Mutating an antibody Fv against the bacterial ribosomal protein uS15

The target is the small ribosomal subunit protein uS15 from bacteria.

Target sequence: MALTTEEKKQVLSEYGLHETDTGSPEAQVAMLTKRIVDLTEHLKMHKHDHHSRRGLLLLVGRRRRLLKYVQKVDIERYRSLIERLGLRR

Starting antibody, heavy and light, each numbered sequentially along its chain: VH: EVQLVESGGGLVQPGGSLRLSCAASGFSLLFGRTHWVRQAPGKGLEWVASILAVTRKTSYADSVKGRFTISADTSKNTAYLQMNSLRAEDTAVYYCARDKPLKPKSPKNPYLTIAYWGQGTLVTVSS VL: DIQMTQSPSSLSASVGDRVTITCRASQSIYSRLAWYQQKPGKAPKLLIYSASNLQSGVPSRFSGSRSGTDFTLTISSLQPEDFATYYCQQNYSDPYTFGQGTKVEIK

A model of the two together, with the target as the first chain:
């Protein structure tokens, strides 16, 4: 599921680095997390939707790669991000 | 500019139910954690529950597990606390609270830390 | 569950005094501790986060420190508006427990 314009604004207001920053790794992970959760809930109701199931796997992979990038760049940014989004192990 | 406004408190008999609301303005509940914290008259603060709306992940204090349910309606930017099987010891002022926002790339990012509070709503459980 | 033991439970002090309040965690919580001020009839107000970081808008007379599982809130020169109850809270793991509070009263 795609984010609405309002949802994108909310993510950027919370996770943006600068007032003009629309693509920080933190914002991208937050957007992906929302999309992953929504698609997961969709698939509970639509178990035969194999196209959406493949889409979910792609989104999870993209989020994992971004999280690895943030972790490599700055471990404290990574820890803050995963805690705030409930992704921590 | 951030505001949290609780409502729904009142007088209820033991075994009864109430639903508290927490309307947020000036920020979105979607990507933050919302907490309920209560304070019995003349007593200290007790954390009750939290929800991360984006994942719908919830957590509860043992004293309320199975009786209370926290939820959020992100389209209304509002969190709720459904309180069932109420007891006299649940009598308290109930505060809605929200974590401090994350600042990306900041070397001083706070951990989970409540920073914004509503003014509270009183729940009285009495015969 | 992590217990937060605050001391003293109350104290009396005069304007200008140095006030120290301590909070001990029952296990390691690293620096995951916050300090709050609460005045009667009001919601708590965040003073210190991550054990030692001053919240925006909080006067510099407030400071926090950590030694192991012992945490300290210090008010270097008590002002009339500082008479209140103070709470610590650990935010390391749920349930996110508070100390029982320290009431600071006029001597």
């Amino acid at each position: 599921m795609a984010l609405t314009t309002e949802e994108k604004k909310q993510v950027l207001s919370e996770y943006g680095l600068h007032e003009t920053d629309t693509g920080s790794p933190e914002a991208q992970v937050a957007m992906l997390t929302k999309r992953i959760v929504d698609l997961t809930e969709h698939l509970k109701m639509h178990k035969h939707d194999h196209h959406s199931r493949r889409g979910l796997l792609l989104l999870v992979g993209r989020r994992r790669r971004l999280l690895k990038y943030v972790q490599k760049v700055d471990i404290e940014r990574y820890r803050s991000l995963i805690e705030r989004l409930g992704l921590r192990r | 500019e951030v505001q949290l406004v609780e409502s729904g408190g009142g007088l209820v008999q033991p075994g009864g139910s109430l639903r508290l609301s927490c309307a947020a303005s000036g920020f979105s509940l979607l990507f933050g954690r919302t907490h309920w914290v209560r304070q019995a008259p003349g007593k200290g603060l007790e954390w009750v529950a939290s929800i991360l709306a984006v994942t719908r992940k919830t957590s509860y204090a043992d004293s309320v597990k199975g009786r209370f349910t926290i939820s959020a309606d992100t389209s209304k930017n509002t969190a709720y606390l459904q309180m069932n099987s109420l007891r006299a010891e649940d009598t308290a002022v109930y505060y809605c609270a929200r974590d401090k926002p994350l600042k990306p790339k900041s070397p001083k990012n706070p951990y989970l830390t409540i920073a914004y509070w509503g003014q509270g709503t009183l729940v009285t459980v009495s015969s | 569950d992590i217990q937060m033991t605050q001391s003293p439970s109350s104290l009396s002090a005069s304007v200008g005094d140095r006030v120290t309040i301590t909070c001990r965690a029952s296990q390691s919580i690293y620096s995951r501790l916050a300090w709050y001020q609460q005045k009667p009839g009001k919601a708590p107000k965040l003073l210190i986060y991550s054990a030692s970081n001053l919240q925006s808008g909080v006067p510099s007379r407030f400071s926090g420190s950590r030694s192991g599982t012992d945490f300290t809130l210090t008010i270097s020169s008590l002002q009339p508006e500082d008479f209140a109850t103070y709470y610590c809270q650990q935010n390391y793991s749920d349930p996110y427990t508070f100390g029982q509070g320290t009431k600071v009263e006029i001597k």

Structures and outcomes alike are computational predictions, judged at the binding interface, and nothing here is measured.

1. The first variant carries one mutation in CDR-H3, heavy proline 110 to tryptophan. It performs about the same as the parent sequence in silico, so the parent sequence stays. Heavy Pro110 makes only marginal contact with target Arg84. Heavy Trp110 rests against Arg84 properly, and its backbone hydrogen-bonds to target Ser80. Elsewhere, heavy Leu102 comes away from Ser80 and heavy Lys105 from target Arg77. The gains and losses may simply offset each other.

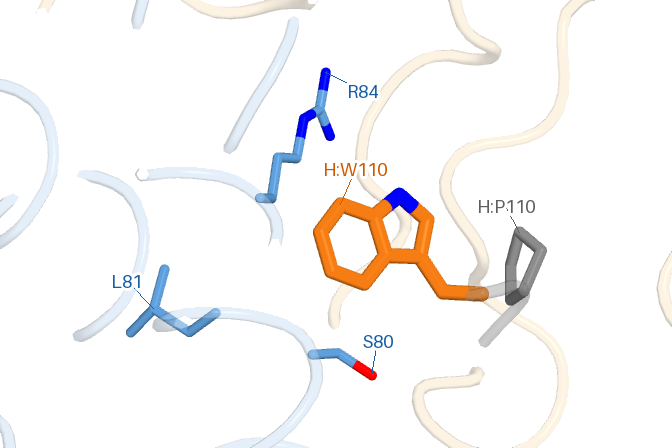
Heavy proline 110 to tryptophan, with the old side chain in gray, the new one in orange and target residues Ser80, Leu81 and Arg84 in blue. Here and below, any dashes link polar atoms that lie close in one sampled model; the description keeps to bonds found in a majority of the models.

2. Next comes a CDR-H2 mutation, heavy arginine 56 to isoleucine. This variant underperforms the parent sequence in silico and is dropped. Heavy Arg56 sits at the edge of the interface, only just reaching target Val37 and Glu41, and heavy Ile56 makes no lasting contact at all. Heavy Leu102 gains packing against target Glu26, which evidently doesn't compensate. A likely reason is charge: arginine is positive and can favor a nearby glutamate, while isoleucine has nothing to offer it.

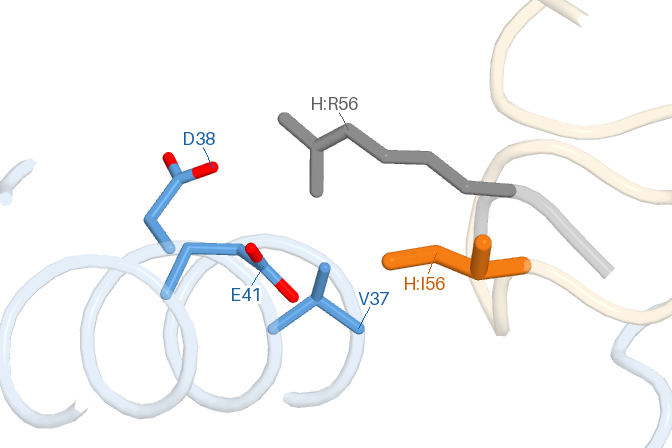
Heavy arginine 56 to isoleucine, shown with target residues Val37, Asp38 and Glu41.

3. Here the mutation is in CDR-H1, heavy glycine 32 to valine. Predicted binding is stronger, and this variant becomes the new parent sequence. Heavy Gly32 has no side chain and no steady contact with the target, whereas heavy Val32 lies against target Glu14. Around it, the side chain of heavy Arg33 picks up a hydrogen bond to the backbone of target Arg84, and heavy Asp99 forms a salt bridge with Arg84. Heavy Leu102 loses Ser80 and heavy Lys105 loses Arg77. The gain plausibly comes from added side-chain surface where there was none.

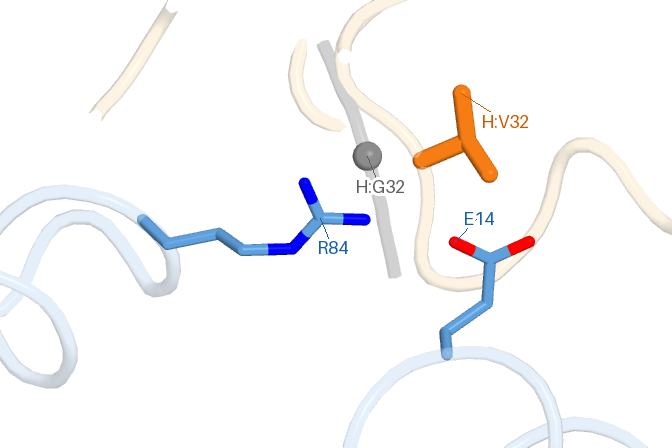
Heavy glycine 32 to valine, shown with target residues Glu14 and Arg84.

4. This variant turns to the light chain, with light aspartate 94 to tyrosine in CDR-L3. In silico it is level with the parent sequence, which is kept. Neither light Asp94 nor light Tyr94 has a steady contact with the target, so a flat result is unsurprising. Some heavy contacts do shift: heavy Ser28 bonds to target Gln10 through its backbone instead of its side chain, heavy Pro101 gains Glu14, and heavy Tyr111 loses its hydrogen bond to target Glu76 and its packing on Ser80.

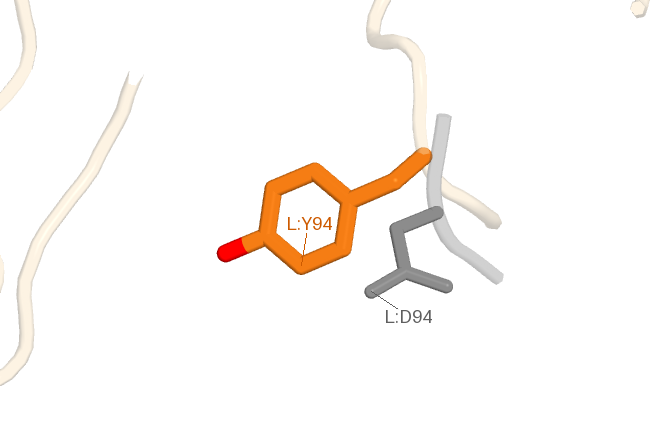
Light aspartate 94 to tyrosine, with no target residue close enough to be drawn.

5. Back in CDR-H1, the mutation is heavy arginine 33 to tryptophan. The variant outperforms the parent sequence in silico and replaces it. Heavy Arg33 hydrogen-bonds through its side chain to the backbone of target Glu83 and Arg84. Heavy Trp33 keeps both of those bonds and also packs against Arg84. The improvement probably reflects the broad aromatic surface that tryptophan adds without giving up the existing polar contacts.

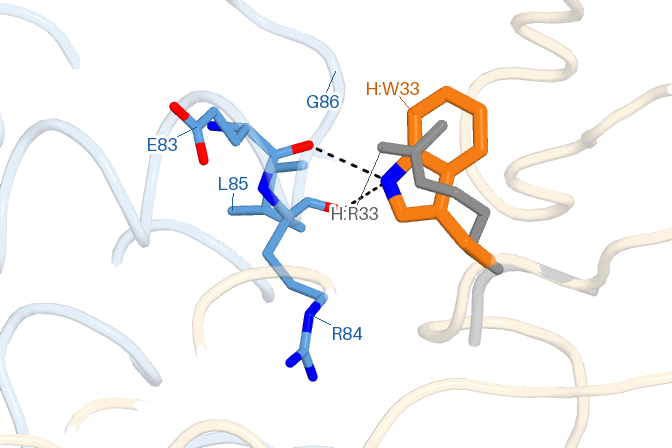
Heavy arginine 33 to tryptophan, shown with target residues Glu83, Arg84, Leu85 and Gly86.

6. Two CDR-H3 mutations arrive together, heavy lysine 103 to arginine and heavy tyrosine 111 to glycine. Predicted binding is essentially unchanged, and the parent sequence remains. Heavy Arg103 keeps the lysine's side-chain bond to the backbone of target Ser13, adds one to the backbone of target Gly16, and packs on target His18. Heavy Gly111 gives up the tyrosine's hydrogen bond to Glu76 and its packing on Ser80. Heavy Pro104 also loses target Tyr15, while the backbone of light Tyr92 gains a bond to target Arg88. One mutation may be masking the other, but the pair can't show that.

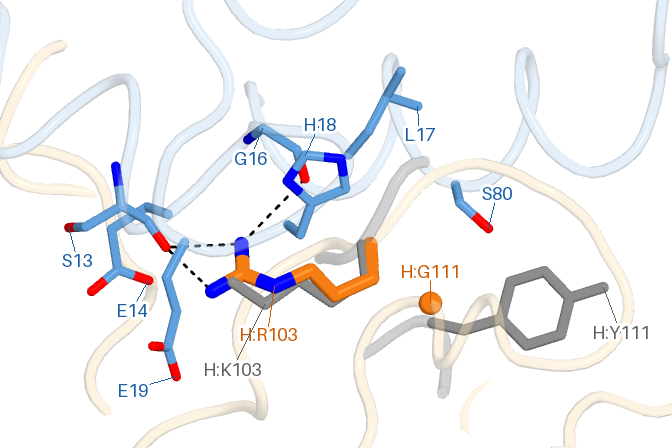
Heavy lysine 103 to arginine and heavy tyrosine 111 to glycine, shown with target residues including Ser13, Gly16, His18 and Ser80.

7. The next mutation is heavy phenylalanine 27 to asparagine, in CDR-H1. The variant scarcely differs from the parent sequence in silico, and the parent sequence is retained. Heavy Phe27 only grazes target Gln10 and Glu14, and heavy Asn27 only grazes Ser13 and Glu14, so little is at stake at the position itself. Curiously, the salt bridge between heavy Arg98 and Glu14 disappears from this model without a visible penalty, which the contacts don't explain.

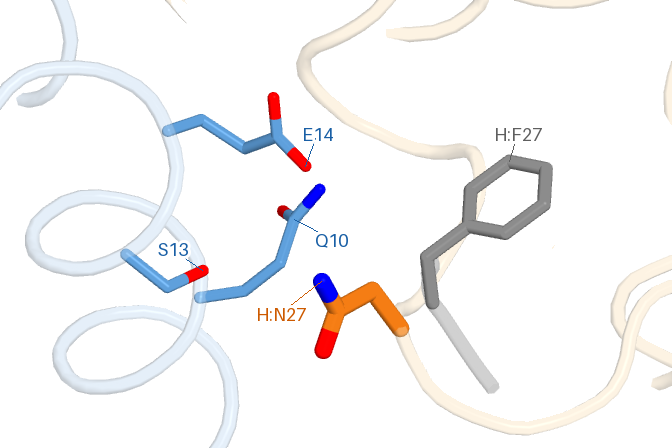
Heavy phenylalanine 27 to asparagine, shown with target residues Gln10, Ser13 and Glu14.

8. In CDR-H3, this variant takes heavy arginine 98 to asparagine. Predicted binding is weaker, so the mutation isn't carried forward. Heavy Arg98 pairs with Glu14 in a salt bridge, though it also sits near the like-charged Arg84. Heavy Asn98 has no steady contact with the target. Heavy Tyr111 gains packing on target Arg79 and Glu83, but the backbone bond from heavy Phe31 to Tyr15 is lost. Asparagine is neutral, so losing the charge pairing with Glu14 is the probable cost.

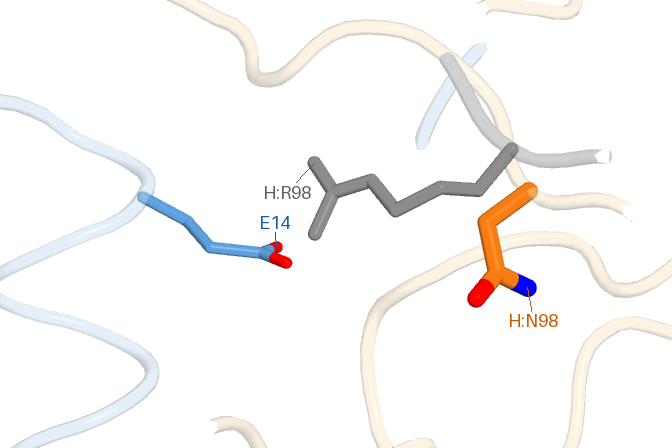
Heavy arginine 98 to asparagine, shown with target residue Glu14.

9. Heavy valine 32 to alanine is a CDR-H1 mutation at a position already changed once. It underperforms the parent sequence in silico, and valine stays. Heavy Val32 packs on Glu14, while heavy Ala32 makes no steady contact. Heavy Pro101 moves onto Glu14, but heavy Phe31 loses its backbone bond to Tyr15 and heavy Trp33 loses its side-chain bond to the backbone of Glu83. Alanine is probably too small here, in keeping with glycine's weaker showing at the same position.

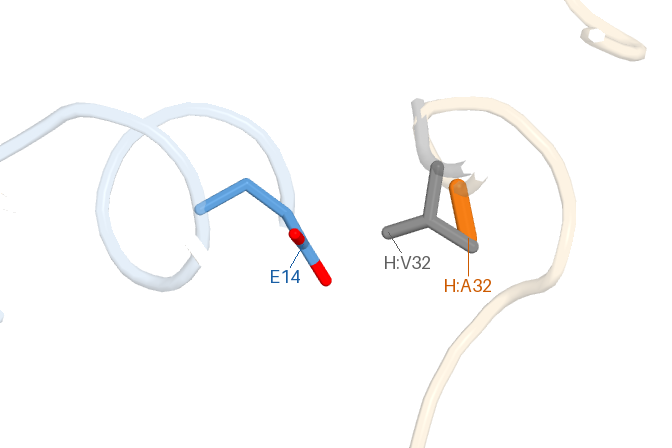
Heavy valine 32 to alanine, shown with target residue Glu14.

10. This variant pairs two CDR-H3 mutations, heavy proline 110 to tryptophan and heavy leucine 112 to proline. It outperforms the parent sequence in silico and becomes the new one. Heavy Pro110 has no steady contact, whereas heavy Trp110 packs on target Asp74, Glu76 and Arg77 and bonds through its backbone to Arg84. Heavy Pro112 rests on Glu83 and Arg84, just as the leucine does. The backbone of heavy Asn109 also bonds to Arg84, and heavy Tyr111 adds packing on Glu76 and Arg79. The larger aromatic surface is a plausible contributor, but tryptophan 110 alone made no difference in the original parent sequence, so the credit can't be divided.

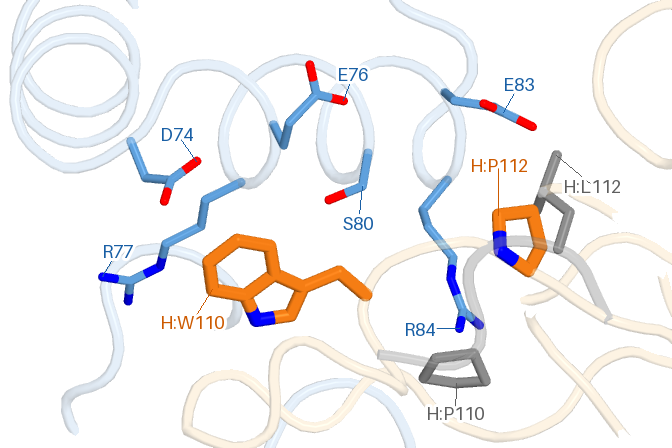
Heavy proline 110 to tryptophan and heavy leucine 112 to proline, the old binder laid onto the new pose, with target residues including Asp74, Glu76, Arg77 and Arg84.

11. Two mutations come together here, heavy tryptophan 33 to aspartate in CDR-H1 and heavy lysine 57 to threonine in CDR-H2. Predicted binding is much weaker, and the parent sequence stands. Heavy Trp33 has both its bonds to the backbone of Glu83 and Arg84 and its packing on Arg84; heavy Asp33 merely brushes Arg84. Heavy Lys57 packs on target Gly86, and heavy Thr57 loses that contact. Heavy Phe31 also leaves target Ala30, and heavy Tyr111 leaves Glu76. Losing the large aromatic ring is a likely part of the cost, though the two mutations aren't separated.

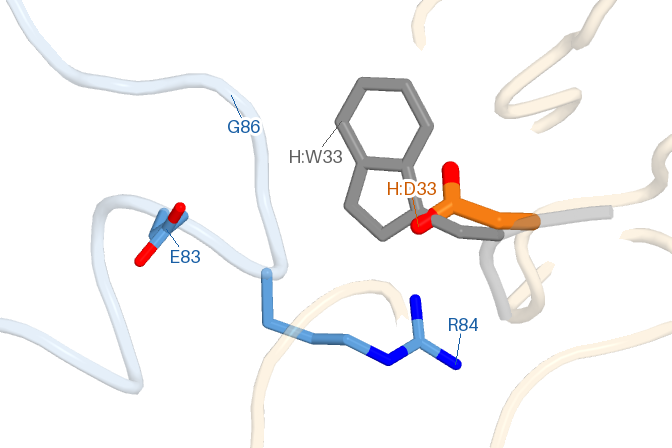
Heavy tryptophan 33 to aspartate, shown with target residues Glu83, Arg84 and Gly86.

12. Both mutations in this variant lie in CDR-H2: heavy leucine 52 to threonine and heavy lysine 57 to arginine. It underperforms in silico and is set aside. On contacts alone this is surprising. Heavy Thr52 still packs on target Leu85 and adds a side-chain bond to the backbone of Arg84, while heavy Arg57 still packs on Gly86 and adds one to the backbone of Arg88. The clearest loss is heavy Tyr111 packing on Arg79. The contacts don't account for the result, and neither mutation can be blamed separately.

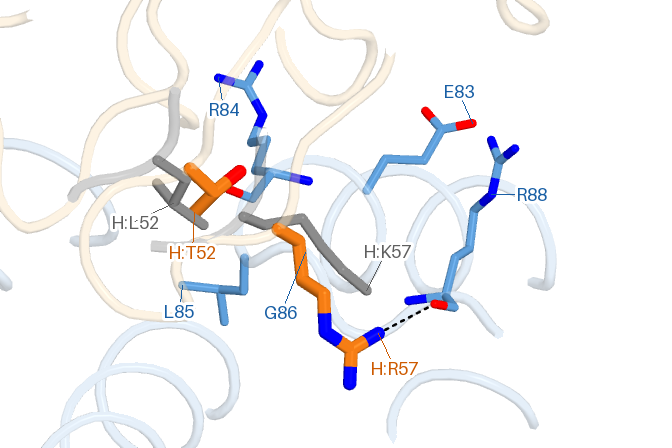
Heavy leucine 52 to threonine and heavy lysine 57 to arginine, shown with target residues Glu83, Arg84, Leu85, Gly86 and Arg88.

13. Heavy phenylalanine 31 to histidine changes the aromatic residue in CDR-H1. The variant falls far below the parent sequence in silico and goes no further. Heavy Phe31 packs on target Val11, Ala30 and Lys34 and bonds through its backbone to Tyr15. Heavy His31 keeps that bond and touches even more residues, adding Gln10, Glu14 and Tyr15 while losing Ala30. Other contacts disappear: the heavy Ser28 side-chain bond to Gln10, heavy Trp33 packing on Arg84, and the heavy Lys100 backbone bond to Arg84. Histidine is more polar than phenylalanine, which may suit this spot poorly, but the contacts at position 31 don't explain so large a drop.

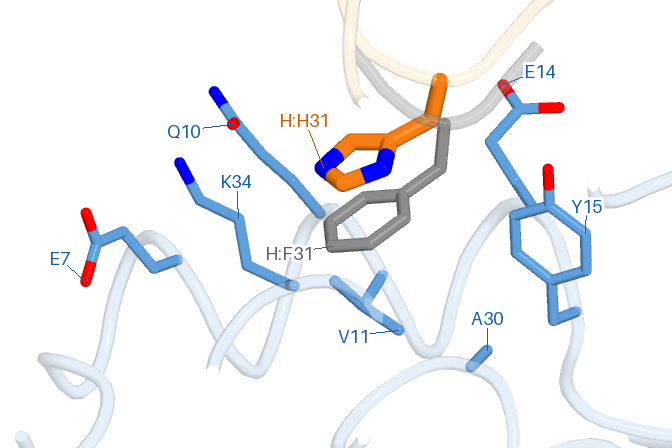
Heavy phenylalanine 31 to histidine, shown with target residues including Val11, Tyr15, Ala30 and Lys34.

14. A smaller change in CDR-H2 follows, heavy valine 54 to alanine. Predicted binding is weaker, and the parent sequence is kept. Heavy Val54 packs on Lys34, while heavy Ala54 has only slight contact with Lys34 and Val37. Heavy Phe31 gains Tyr15 and heavy Thr55 gains Val37, but heavy Tyr111 loses Glu76. The shorter side chain probably leaves too little surface against the lysine.

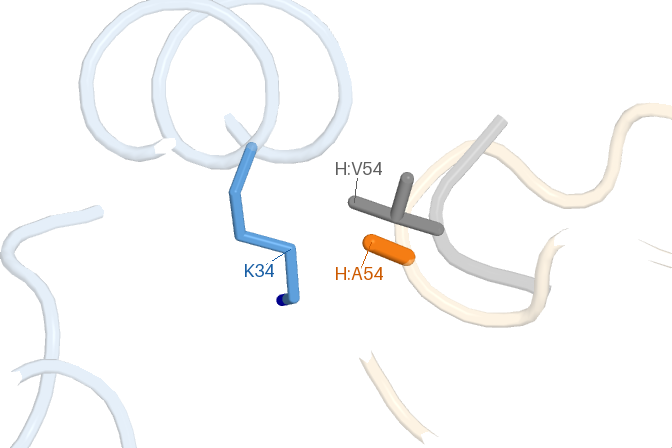
Heavy valine 54 to alanine, shown with target residue Lys34.

15. The mutation in this variant is heavy proline 112 to glutamine, in CDR-H3. It underperforms the parent sequence in silico, so proline remains. Heavy Pro112 packs on Glu83 and Arg84, but heavy Gln112 barely reaches Glu83. New hydrogen bonds appear elsewhere, from the heavy Lys103 side chain to the backbone of Ser13 and from the heavy Trp110 backbone to Ser80. Against that, heavy Tyr111 loses its packing on Arg79 and Ser80. The loss of nonpolar contact probably matters more than glutamine's added polarity.

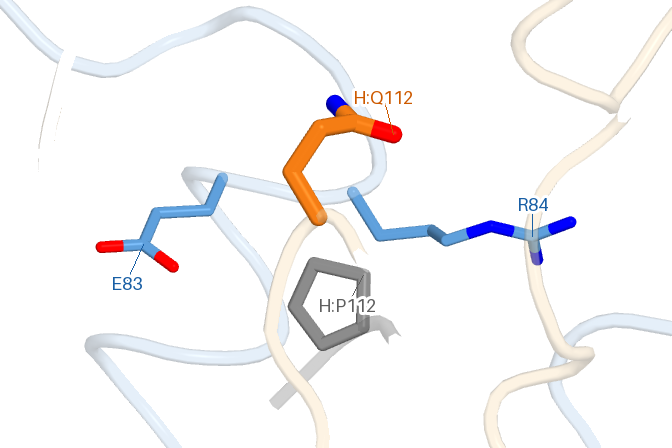
Heavy proline 112 to glutamine, shown with target residues Glu83 and Arg84.

16. Heavy arginine 98 to threonine revisits a CDR-H3 position. Again predicted binding is weaker, and arginine is kept. The salt bridge to Glu14 goes, and heavy Thr98 puts no steady contact in its place. Heavy Val32 also comes off Glu14, and heavy Leu102 and heavy Pro104 both come off Glu26, although heavy Phe31 gains Tyr15. As with asparagine, a neutral side chain can't replace arginine's charge opposite the glutamate, which is the likeliest reason.

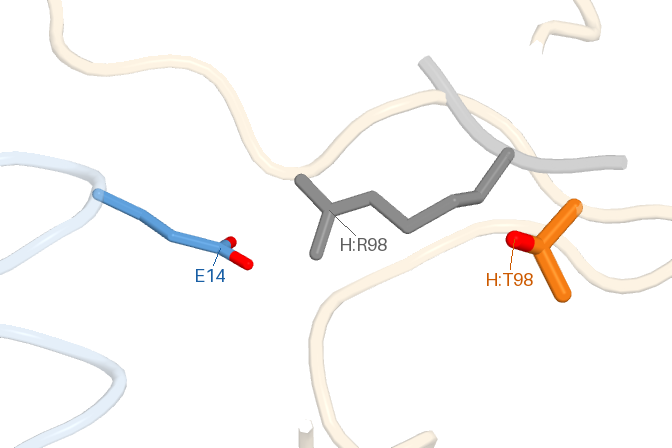
Heavy arginine 98 to threonine, shown with target residue Glu14.

17. This variant combines heavy aspartate 99 to glutamine in CDR-H3 with light arginine 32 to alanine in CDR-L1. It underperforms in silico, and neither mutation is adopted. Heavy Asp99 has only slight contact with Arg84, and heavy Gln99 has little more, with Tyr15 and Arg84. Light Arg32 forms a salt bridge with Glu83 that light Ala32 can't make. Light Tyr96 gains a hydrogen bond to Glu83, while heavy Phe31 loses Ala30 and heavy Tyr111 loses Arg79 and Ser80. The missing charge pair is the more obvious suspect, but the mutations aren't tested apart.

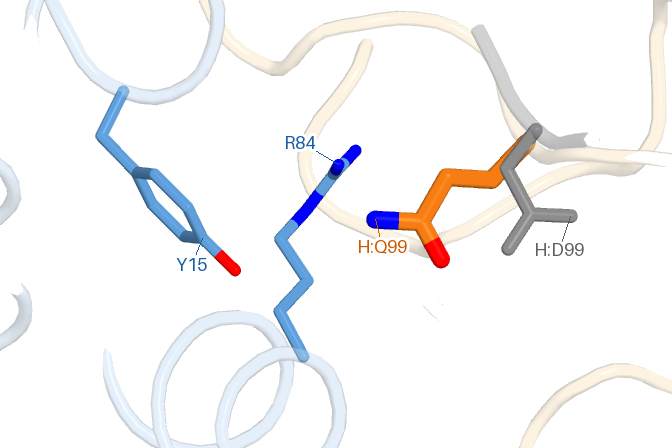
Heavy aspartate 99 to glutamine, shown with target residues Tyr15 and Arg84.

18. The mutation here is heavy proline 104 to asparagine, in CDR-H3. The variant's predicted binding is weaker than that of the parent sequence, which is unchanged. Heavy Pro104 packs on Tyr15, Gly16, target Leu17 and Glu26, while heavy Asn104 only skims Gly16 and Leu17. The heavy Trp110 backbone gains a bond to Ser80, but the heavy Asn109 backbone bond to Arg84 goes, as does heavy Tyr111 packing on Arg79 and Ser80. A polar asparagine is probably a poor substitute for proline's nonpolar surface here.

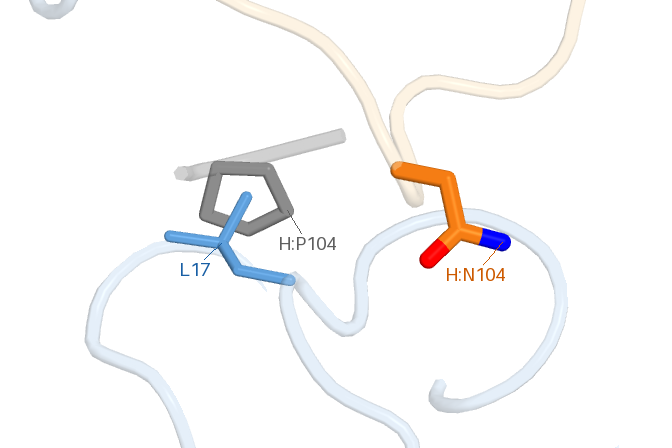
Heavy proline 104 to asparagine, the old binder laid onto the new pose, with target residue Leu17.

The overall best is therefore the variant from paragraph 10. It carries glycine 32 to valine, arginine 33 to tryptophan, proline 110 to tryptophan and leucine 112 to proline, all in the heavy chain, and it outperforms the starting antibody by a large margin in silico.

Final sequence: VH: EVQLVESGGGLVQPGGSLRLSCAASGFSLLFVWTHWVRQAPGKGLEWVASILAVTRKTSYADSVKGRFTISADTSKNTAYLQMNSLRAEDTAVYYCARDKPLKPKSPKNWYPTIAYWGQGTLVTVSS VL: DIQMTQSPSSLSASVGDRVTITCRASQSIYSRLAWYQQKPGKAPKLLIYSASNLQSGVPSRFSGSRSGTDFTLTISSLQPEDFATYYCQQNYSDPYTFGQGTKVEIK

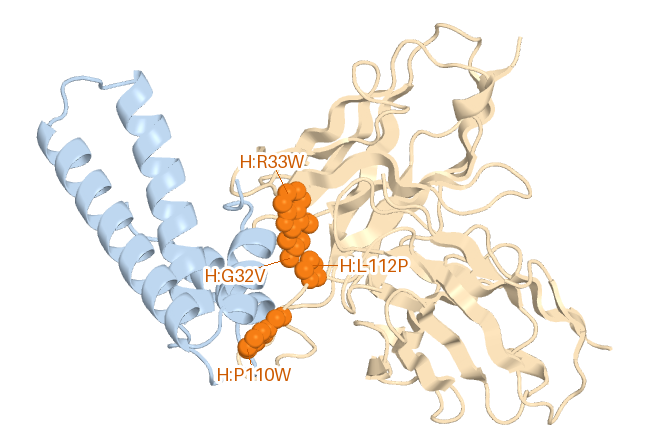
The whole final complex, with the target in pale blue, the binder in pale orange and the side chains that differ from the start as orange spheres.

So what does this target want from a binder? The predictions favor a heavy chain that does most of the work. In CDR-H1, position 31 wants phenylalanine, and histidine is strongly disfavored even though it is also aromatic. Position 32 wants a side chain of valine's size against Glu14, since glycine and alanine both do worse. Position 33 favors tryptophan over arginine beside Glu83 and Arg84; aspartate looks poor there, though it was only tried along with a change at lysine 57.

In CDR-H2, valine 54 is preferred to alanine against Lys34, and arginine 56 to isoleucine at the edge near Glu41. Leucine 52 and lysine 57 are best left alone for now, because their changes came only in combinations.

In CDR-H3, position 98 favors a positive charge facing Glu14. Both neutral replacements do worse, although one model loses that salt bridge at no apparent cost. Proline 104 suits the surface around Tyr15, Gly16 and Leu17 better than asparagine does. Tryptophan 110 and proline 112 work as a pair; the tryptophan alone does nothing for the original antibody, and glutamine at 112 is worse than proline. On the light chain, arginine 32 is worth keeping for Glu83, with the caveat that its loss was tested only together with another mutation.

What to avoid, then, is trimming side chains that pack on the target, neutralizing arginine 98, or putting polar groups in place of phenylalanine 31, proline 104 or proline 112. Heavy position 27 and light position 94 appear tolerant, so they offer little to gain from the changes tried. Counting contacts isn't enough, either: histidine 31 and the leucine 52 and lysine 57 pair keep or add local contacts and still have weaker predicted binding.